# Designing a minibinder for a COQ10 START domain protein

The target is the coenzyme Q-binding protein COQ10 START domain-containing protein from a Verrucomicrobiales bacterium.

Target sequence: MFPAKYTHRTCLNASPEEVYKWHENPLALRKLTPEKDSVEIIKPAALQEGSVAHLRIPLLGCCLYVDWLAKLENVKPNKEFSDLQLSGPFRVWKHRHVFASVRHNKCEMRDEIEFIVPGGRIVHSVIYPFVLNRMKRVFKHRHKVLIDEFGEVQPEFLIEDTQKN

Starting binder sequence: DFADAFAAAASPGRRERARRLLDFAEREVRRARRASSSSSGRRLSREQRQVIKLILLMLKDEVEQ

Structure prediction before any mutation:
């Protein structure tokens, strides 16, 4: 079964270095996580190769939760880092964070996810739309936090459409 | 069985499908808790438990406004 993919991207009015540095702050993960999800950060990870984070996320139902362990890998300061699920609700989960230079002091922030739903093709077909819906909400919140912090810019459309001025 | 529950849930509209999947997951959690106090009737594999947790995590948005 091939991995499913999801991508969310936003152009920010800050350099890749500024946006990457913001992610190094331990408080960033708290801000990037929607409050309604009540995610408990059991152990944060420093933004360095091999660091492991442990999150606990409540499930629907009394006293139910999932423990999500993620290892940071492919850490390239000011450019990218990834987290790989070591233990959690997916068969495979890899989340790549890309901080790409677009223009003088502008950054395209991309969240790229590859995942495999457990349980085979039938389970995947039934559950995938719901996974996609939750991912859209979570990453929309995540990018709204970044937009509130840095400001959003249009990539190159404003320059191409100078006639409107 | 497990597969049959998923096939049946695929027929309804989105909201009703989510509701039926969540009800299924809740029943399986209750059944598994009863089985852990007894030596008989355990049916959930590790992967099936992972699917149940994924349902309870990902479909929460469909019932919460």
């Amino acid at each position: 079964m091939f991995p499913a993919k999801y991508t969310h991207r936003t152009c920010l009015n800050a350099s890749p270095e500024e946006v990457y540095k913001w992610h190094e702050n331990p408080l960033a993960l708290r801000k990037l996580t929607p409050e309604k999800d009540s995610v408990e950060i059991i152990k944060p990870a420093a933004l360095q190769e091999g660091s492991v984070a442990h999150l606990r996320i409540p499930l629907l139902g009394c006293c139910l939760y999932v423990d999500w362990l993620a290892k940071l890998e492919n850490v390239k300061p000011n450019k990218e880092f990834s987290d790989l699920q070591l233990s959690g609700p997916f068969r495979v989960w890899k989340h790549r964070h890309v901080f790409a230079s677009v223009r003088h002091n502008k950054c395209e922030m991309r969240d790229e996810i590859e995942f495999i739903v457990p349980g085979g093709r039938i389970v995947h077909s039934v559950i995938y739309p719901f996974v996609l819906n939750r991912m859209k909400r979570v990453f929309k919140h995540r990018h709204k936090v970044l937009i509130d912090e840095f400001g959003e810019v249009q990539p190159e459309f404003l320059i191409e459409d100078t006639q409107k001025n | 069985d497990f597969a049959d529950a998923f096939a049946a849930a695929a027929s309804p509209g989105r909201r009703e499908r989510a509701r039926r999947l969540l009800d299924f997951a809740e029943r399986e959690v209750r059944r598994a808790r009863r089985a852990s106090s007894s030596s008989s009737g355990r049916r959930l594999s590790r992967e099936q438990r992972q699917v149940i947790k994924l349902i309870l995590l990902m479909l929460k948005d469909e019932v919460e406004q």

Every structure and binding outcome here comes from computation, not measurement.

1. The way I see it, Leu57Lys/Lys60Thr in the binder is a large loss for predicted binding. Leu57, on the binder's third helix, originally rests against target Ile57 and Leu59, while Lys60 has no steady partner. The variant cannot be placed reliably on the target, plausibly because a charge lands on a greasy patch. The starting design remains the current lead.

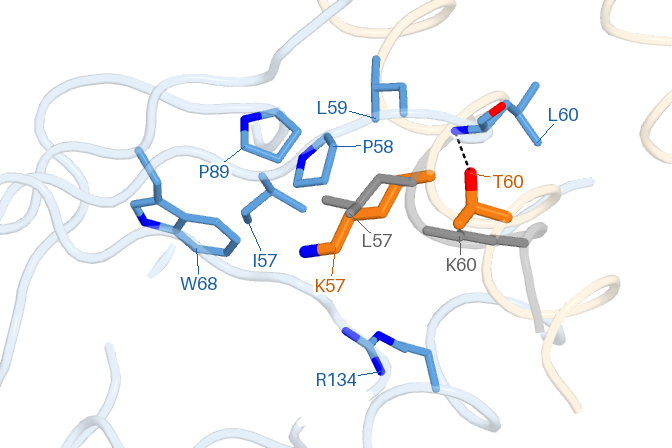
Leu57Lys/Lys60Thr near target Ile57 and Leu59, with old side chains gray, new ones orange and target residues blue. Throughout, dashed lines are the polar contacts of just the one model drawn; the text follows the consensus of the predictions, so the two can differ.

2. Predicted engagement of the target by the Arg14Leu/Lys53Gln/Asp61Tyr variant wanes. Position 14 lets go of target Pro129 and Phe130, and position 53 moves from target Leu59 to Val66. Tyr61 touches target Arg134 but cannot reproduce aspartate's salt bridges to Arg134 and Arg137, a likely part of the cost.

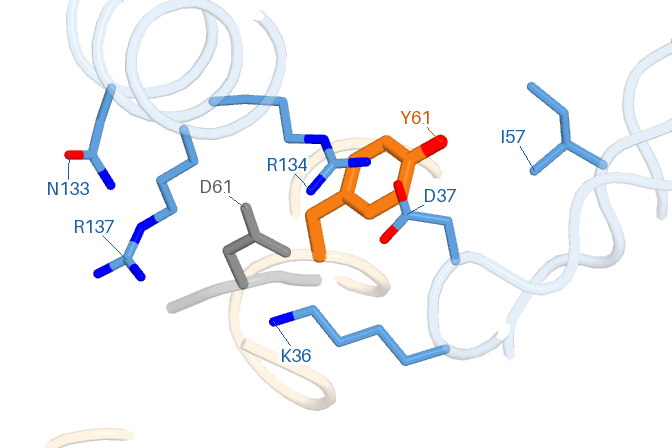
Asp61Tyr beside target Asp37, Arg134 and Arg137.

3. Once Arg14Gln/Leu21Thr is in the sequence, affinity is expected to be much lower. Both second-helix positions lose their target partners: Pro129 and Phe130 for position 14, Val126 for position 21. The binder shifts, suggesting that these shorter, polar side chains cannot hold that hydrophobic surface.

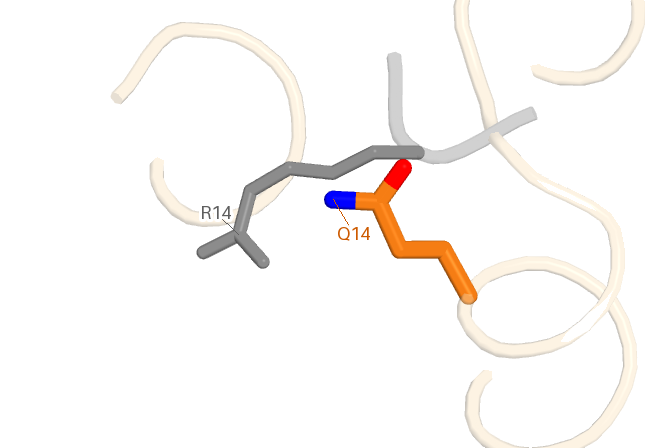
Arg14Gln, with the old binder overlaid on the new pose and no target residue close enough to draw.

4. For modelled binding, Arg14Glu/Leu22Ile/Gln50Asn is detrimental. Gln50 hydrogen-bonds to the target backbone at Gly88 and Phe90, and asparagine, one carbon shorter, loses both bonds. Glu14 also leaves the target and the binder moves, so blame may be shared. Position 22 has no steady contact either way.

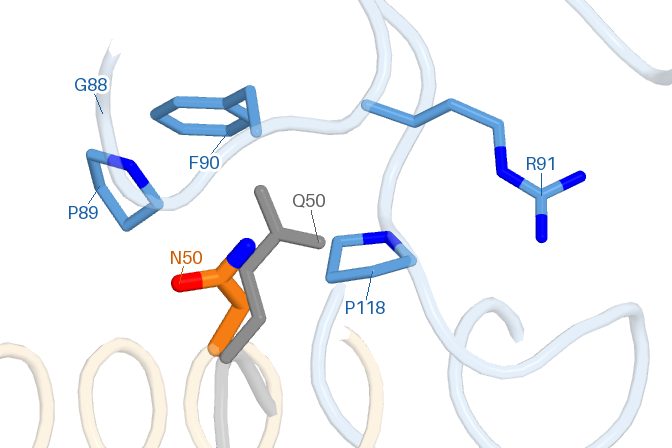
Gln50Asn beside target Gly88, Pro89, Phe90 and Pro118.

5. As I see it, Arg14Leu/Lys53Gln/Met58Phe is a gain for predicted binding. Leu14 lies against target Pro129 and Phe130, giving up arginine's hydrogen bond, and Gln53 trades target Leu59 for Val66. On the third helix, Phe58 keeps target Phe90 and Arg134 and exchanges Val131 for Met135. Its ring may fill this site better, although the variant also differs from round 2 in retaining Asp61. All three replacements enter the current lead.

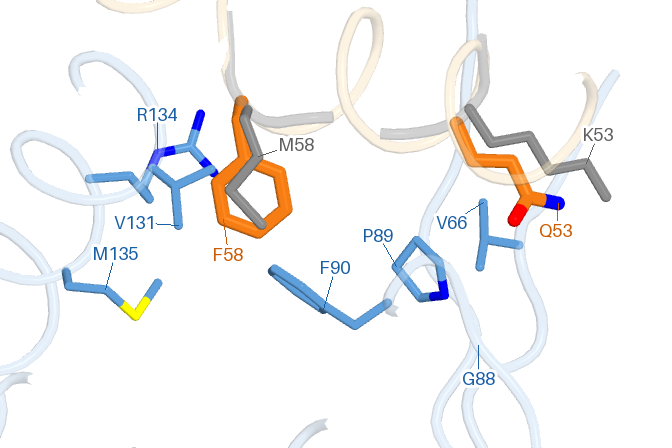
Met58Phe and Lys53Gln with target Val66, Phe90, Arg134 and Met135.

6. Computed engagement by the Ala18Met/Lys60Thr variant falls sharply. Met18 touches target Phe130 as alanine does, and Thr60 gives up only a glancing contact with target Leu60. Binder Glu26 and Val29 also lose that leucine, but these changes do not readily explain so large a drop.

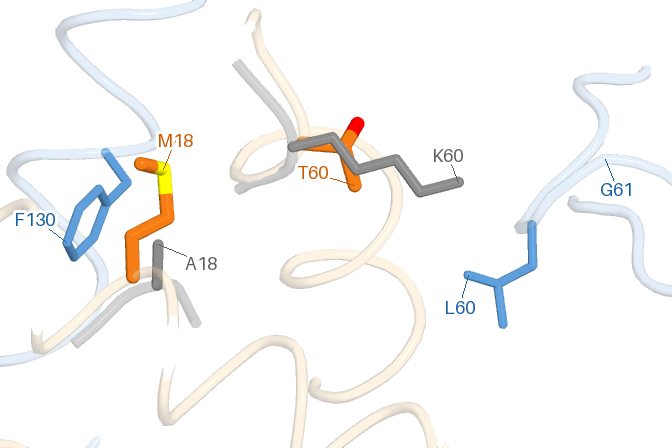
Ala18Met/Lys60Thr with target Leu60, Gly61 and Phe130.

7. With Leu14Ile/Glu47Leu/Gln53Arg in place, predicted affinity is lower. Arg53 adds target Leu59, Leu64 and a hydrogen bond to the Tyr65 backbone. However, Ile14 loses target Pro129, and Leu47 loses glutamate's hydrogen bond to target Gly119. The new contacts apparently fail to compensate.

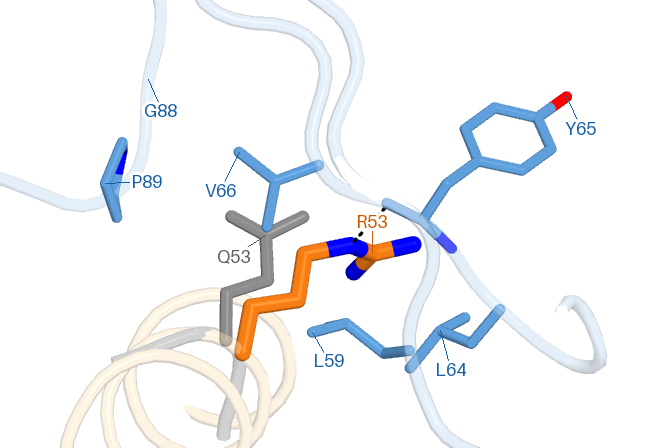
Gln53Arg near target Leu59, Leu64, Tyr65 and Val66.

8. For binding to the target, Leu14Phe/Leu54Trp/Glu62Trp is predicted to be highly detrimental. No dependable bound arrangement emerges. Leu54 normally nestles among target Pro89, Phe90, Val117 and Pro118, where tryptophan may be too bulky. The other two replacements could also crowd their shared partner, target Phe130.

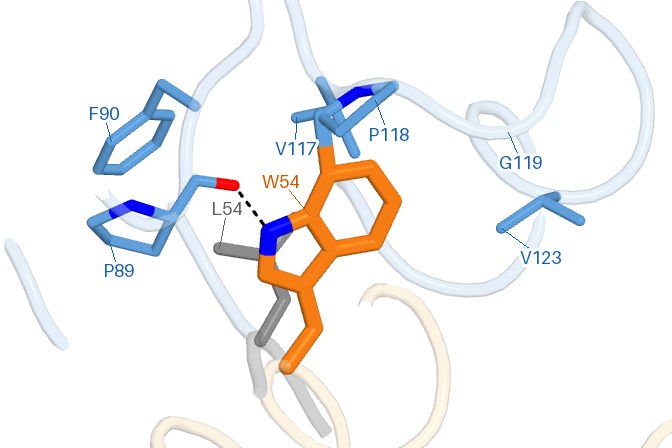
Leu54Trp among target Pro89, Phe90, Val117 and Pro118.

9. I read Glu47Leu/Val51Gln/Asp61Tyr as a loss for predicted binding. Gln51 gains a hydrogen bond to the backbone of target Pro118, but Leu47 drops one to target Gly119. Tyr61 again forfeits the salt bridges to target Arg134 and Arg137, hinting that negative charge matters there.

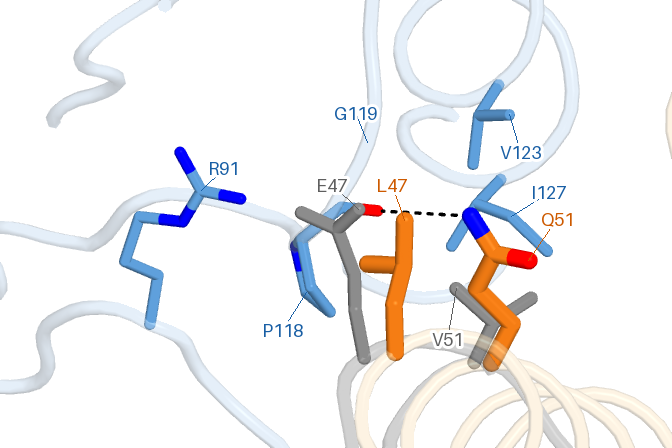
Val51Gln and Glu47Leu near target Arg91, Pro118, Gly119 and Val123.

10. Modelled engagement by the Val51Gln/Leu59Ala variant intensifies. On the third helix, Gln51 preserves valine's contacts with target Pro118 and Val123, and its amide adds a hydrogen bond to the Pro118 backbone. Ala59 still touches target Phe130, which binder Leu21 and Phe58 now reach too, perhaps because alanine leaves room. Neither replacement is tested alone, and both join the current lead.

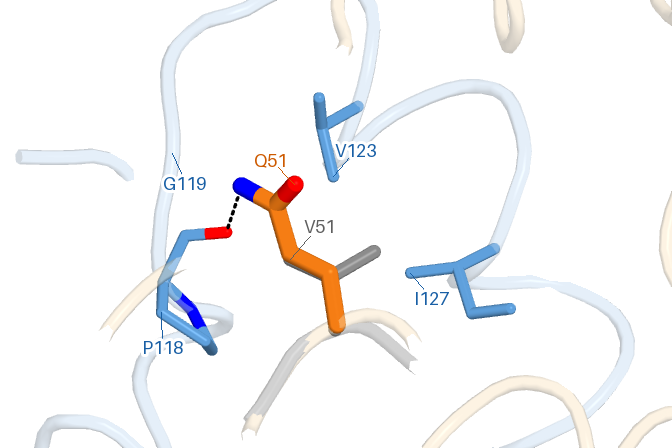
Val51Gln beside target Pro118 and Val123.

11. Once Phe6Val/Glu26Phe/Glu62Leu is in the sequence, expected affinity is lower. On the first helix, the smaller Val6 keeps target Val123 and Val126 but misses Ile127. Leu62 cannot make glutamate's hydrogen bond to target Asn133, and Phe26 simply retains target Leu60. Either lost interaction could contribute.

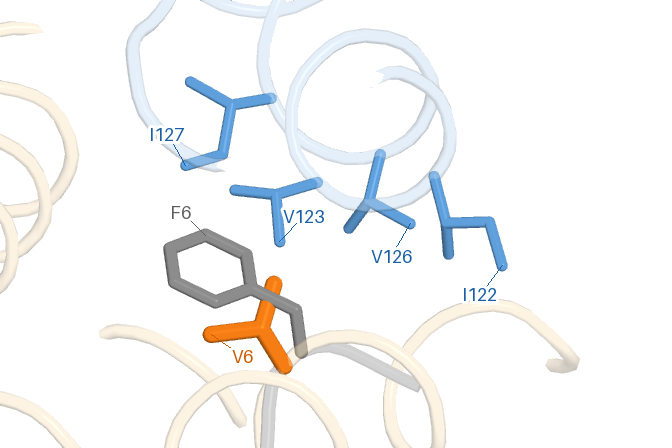
Phe6Val with target Val123, Val126 and Ile127.

12. For predicted binding, Glu47Leu/Leu57Met is roughly neutral. Flexible, hydrophobic Met57 keeps all of leucine's partners and adds target Trp68, while Leu47 sacrifices a salt bridge to target Arg91. The effects may cancel, or both may be small. The current lead stays as it is.

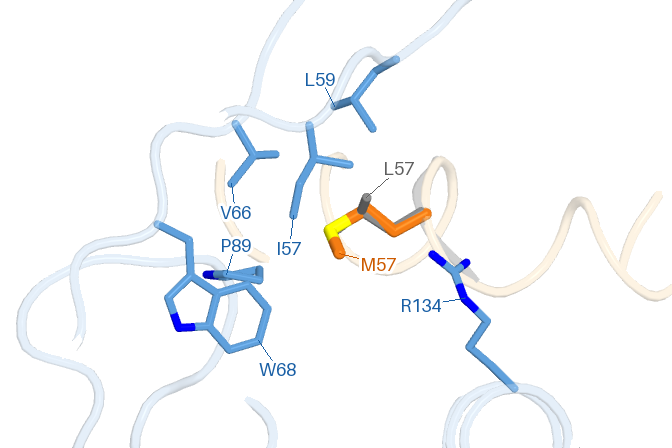
Leu57Met among target Ile57, Leu59, Val66 and Trp68.

13. To my eye, Leu54Lys/Asp61Thr is a large loss for computed binding, leaving no trustworthy placement of the binder. Lysine would put a charge in Leu54's nonpolar site by target Phe90 and Val117, and threonine cannot keep Asp61's salt bridge to target Arg137. Both are plausible causes.

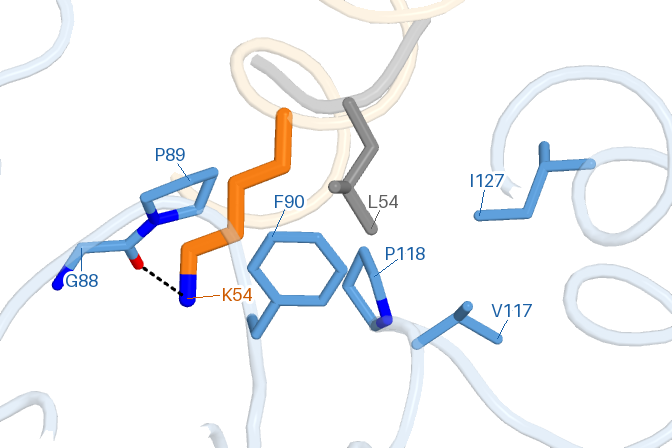
Leu54Lys among target Pro89, Phe90, Val117 and Pro118.

14. Engagement by the Arg17His/Leu56Gln variant is predicted to weaken. His17 stays against target Val126 and Phe130 but lacks arginine's hydrogen bond to the Val126 backbone, perhaps for want of reach. Gln56 keeps target Leu59 and loses Leu60, a pair that probably prefers a nonpolar neighbor.

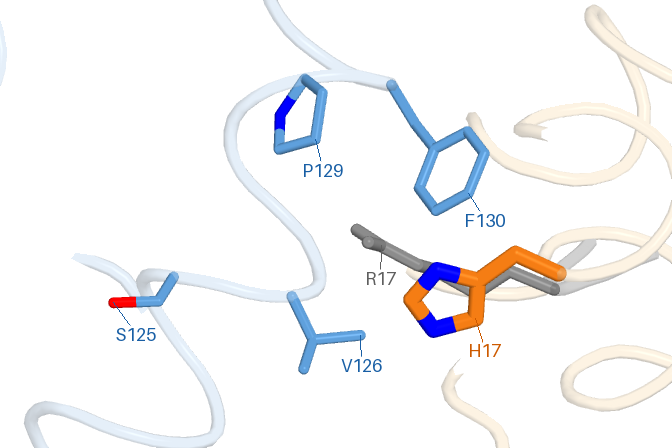
Arg17His beside target Val126 and Phe130.

15. With Gln53Leu/Leu57Arg/Glu64Tyr in the sequence, modelled affinity is far lower. Arg57 abandons leucine's site around target Ile57, Leu59, Val66 and Pro89, and the binder shifts. Leu53 switches from target Val66 to Leu59, while position 64 remains unengaged. As in round 1, positive charge at binder position 57 is the natural suspect.

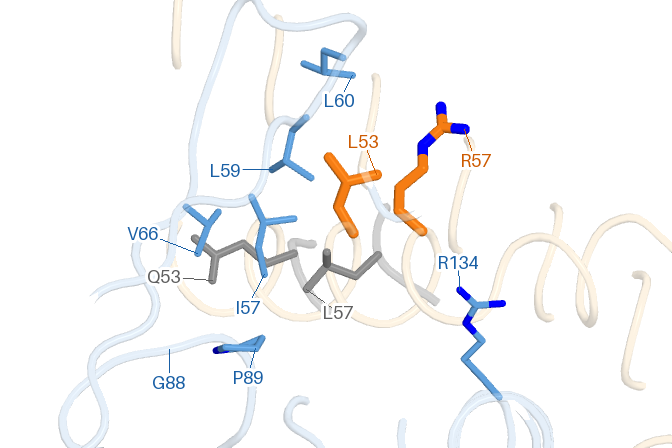
Leu57Arg and Gln53Leu with target Ile57, Leu59, Val66 and Pro89.

16. For computed binding, Arg33His/Asp61Trp is strongly detrimental. His33 loses only a light brush with target Cys63 and Leu64. Trp61 leans on target Ile57 and Arg134 in place of the Arg137 salt bridge, and binder Arg17 and Leu21 lose target Val126. The bulky ring may be unsettling the wider interface.

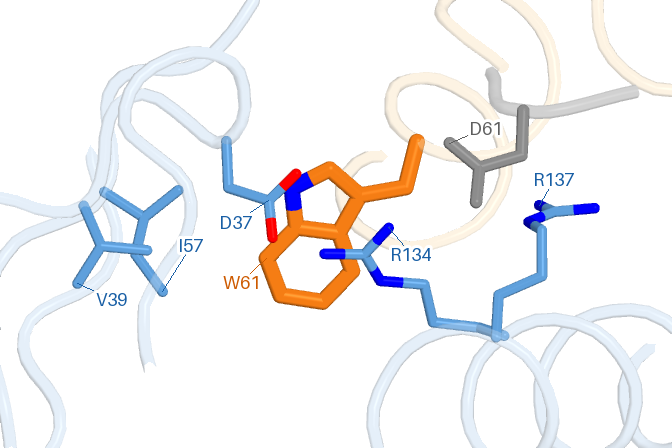
Asp61Trp near target Asp37, Ile57, Arg134 and Arg137.

17. The way I see it, Ala10Tyr/Arg17Ile/Phe58Tyr is a loss for predicted binding. Tyr10, in a loop, finds no steady partner, and Ile17 loses both the hydrogen bond and the contact with target Val126. Binder Phe6 also leaves its hydrophobic patch. Tyr58 retains phenylalanine's partners, so the contacts do not show whether its hydroxyl hurts.

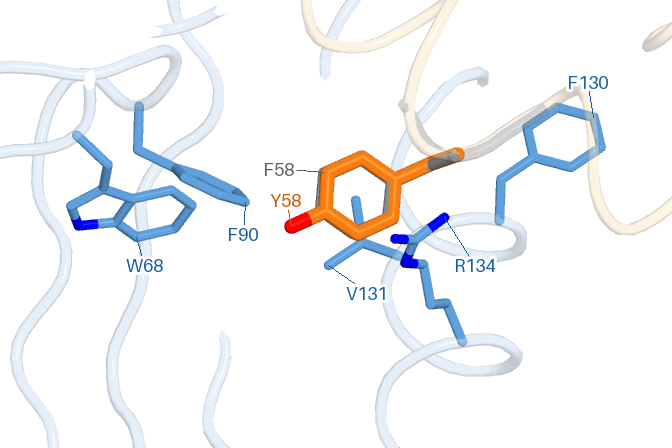
Phe58Tyr among target Phe90, Phe130, Val131 and Arg134.

The best design overall comes from round 10 and carries Arg14Leu/Val51Gln/Lys53Gln/Met58Phe/Leu59Ala. It is predicted to bind better than the start, with a confidently modelled interface.

Final binder sequence: DFADAFAAAASPGLRERARRLLDFAEREVRRARRASSSSSGRRLSREQRQQIQLILLFAKDEVEQ

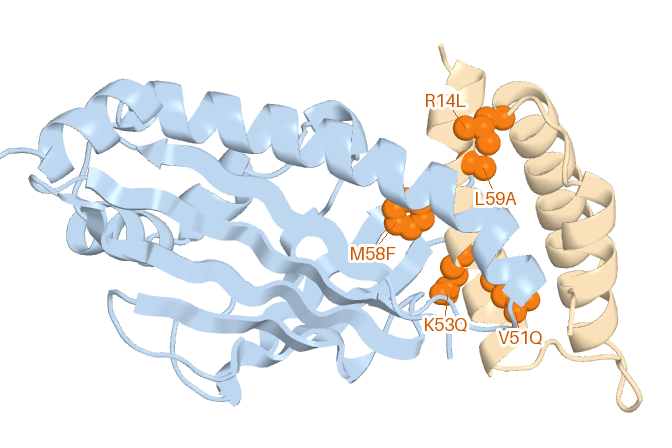
The final complex, with the target pale blue, the binder pale orange and side chains that differ from the start as orange spheres.

What does this target want? The predictions favor a hydrophobic center on the binder's third helix: leucine at 54 against target Pro89, Phe90, Val117 and Pro118, leucine or methionine at 57 against target Ile57, Leu59 and Val66, and phenylalanine at 58 by target Phe90 and Phe130. Binder Phe6, Leu14, Leu21 and a small Ala59 cover the target helix from Val123 to Phe130, while binder Leu56 meets target Leu59 and Leu60.

Around that center, they favor polar side chains long enough to reach the target backbone, namely binder Arg17, Gln50 and Gln51, along with Asp61 facing target Arg137. They disfavor positive charge at binder positions 54 and 57, extra bulk at 54, aromatics at 61, threonine at 60, and shorter side chains at 6, 17, 21 and 50. Because the replacements always come in groups, each of these single-position preferences is an inference.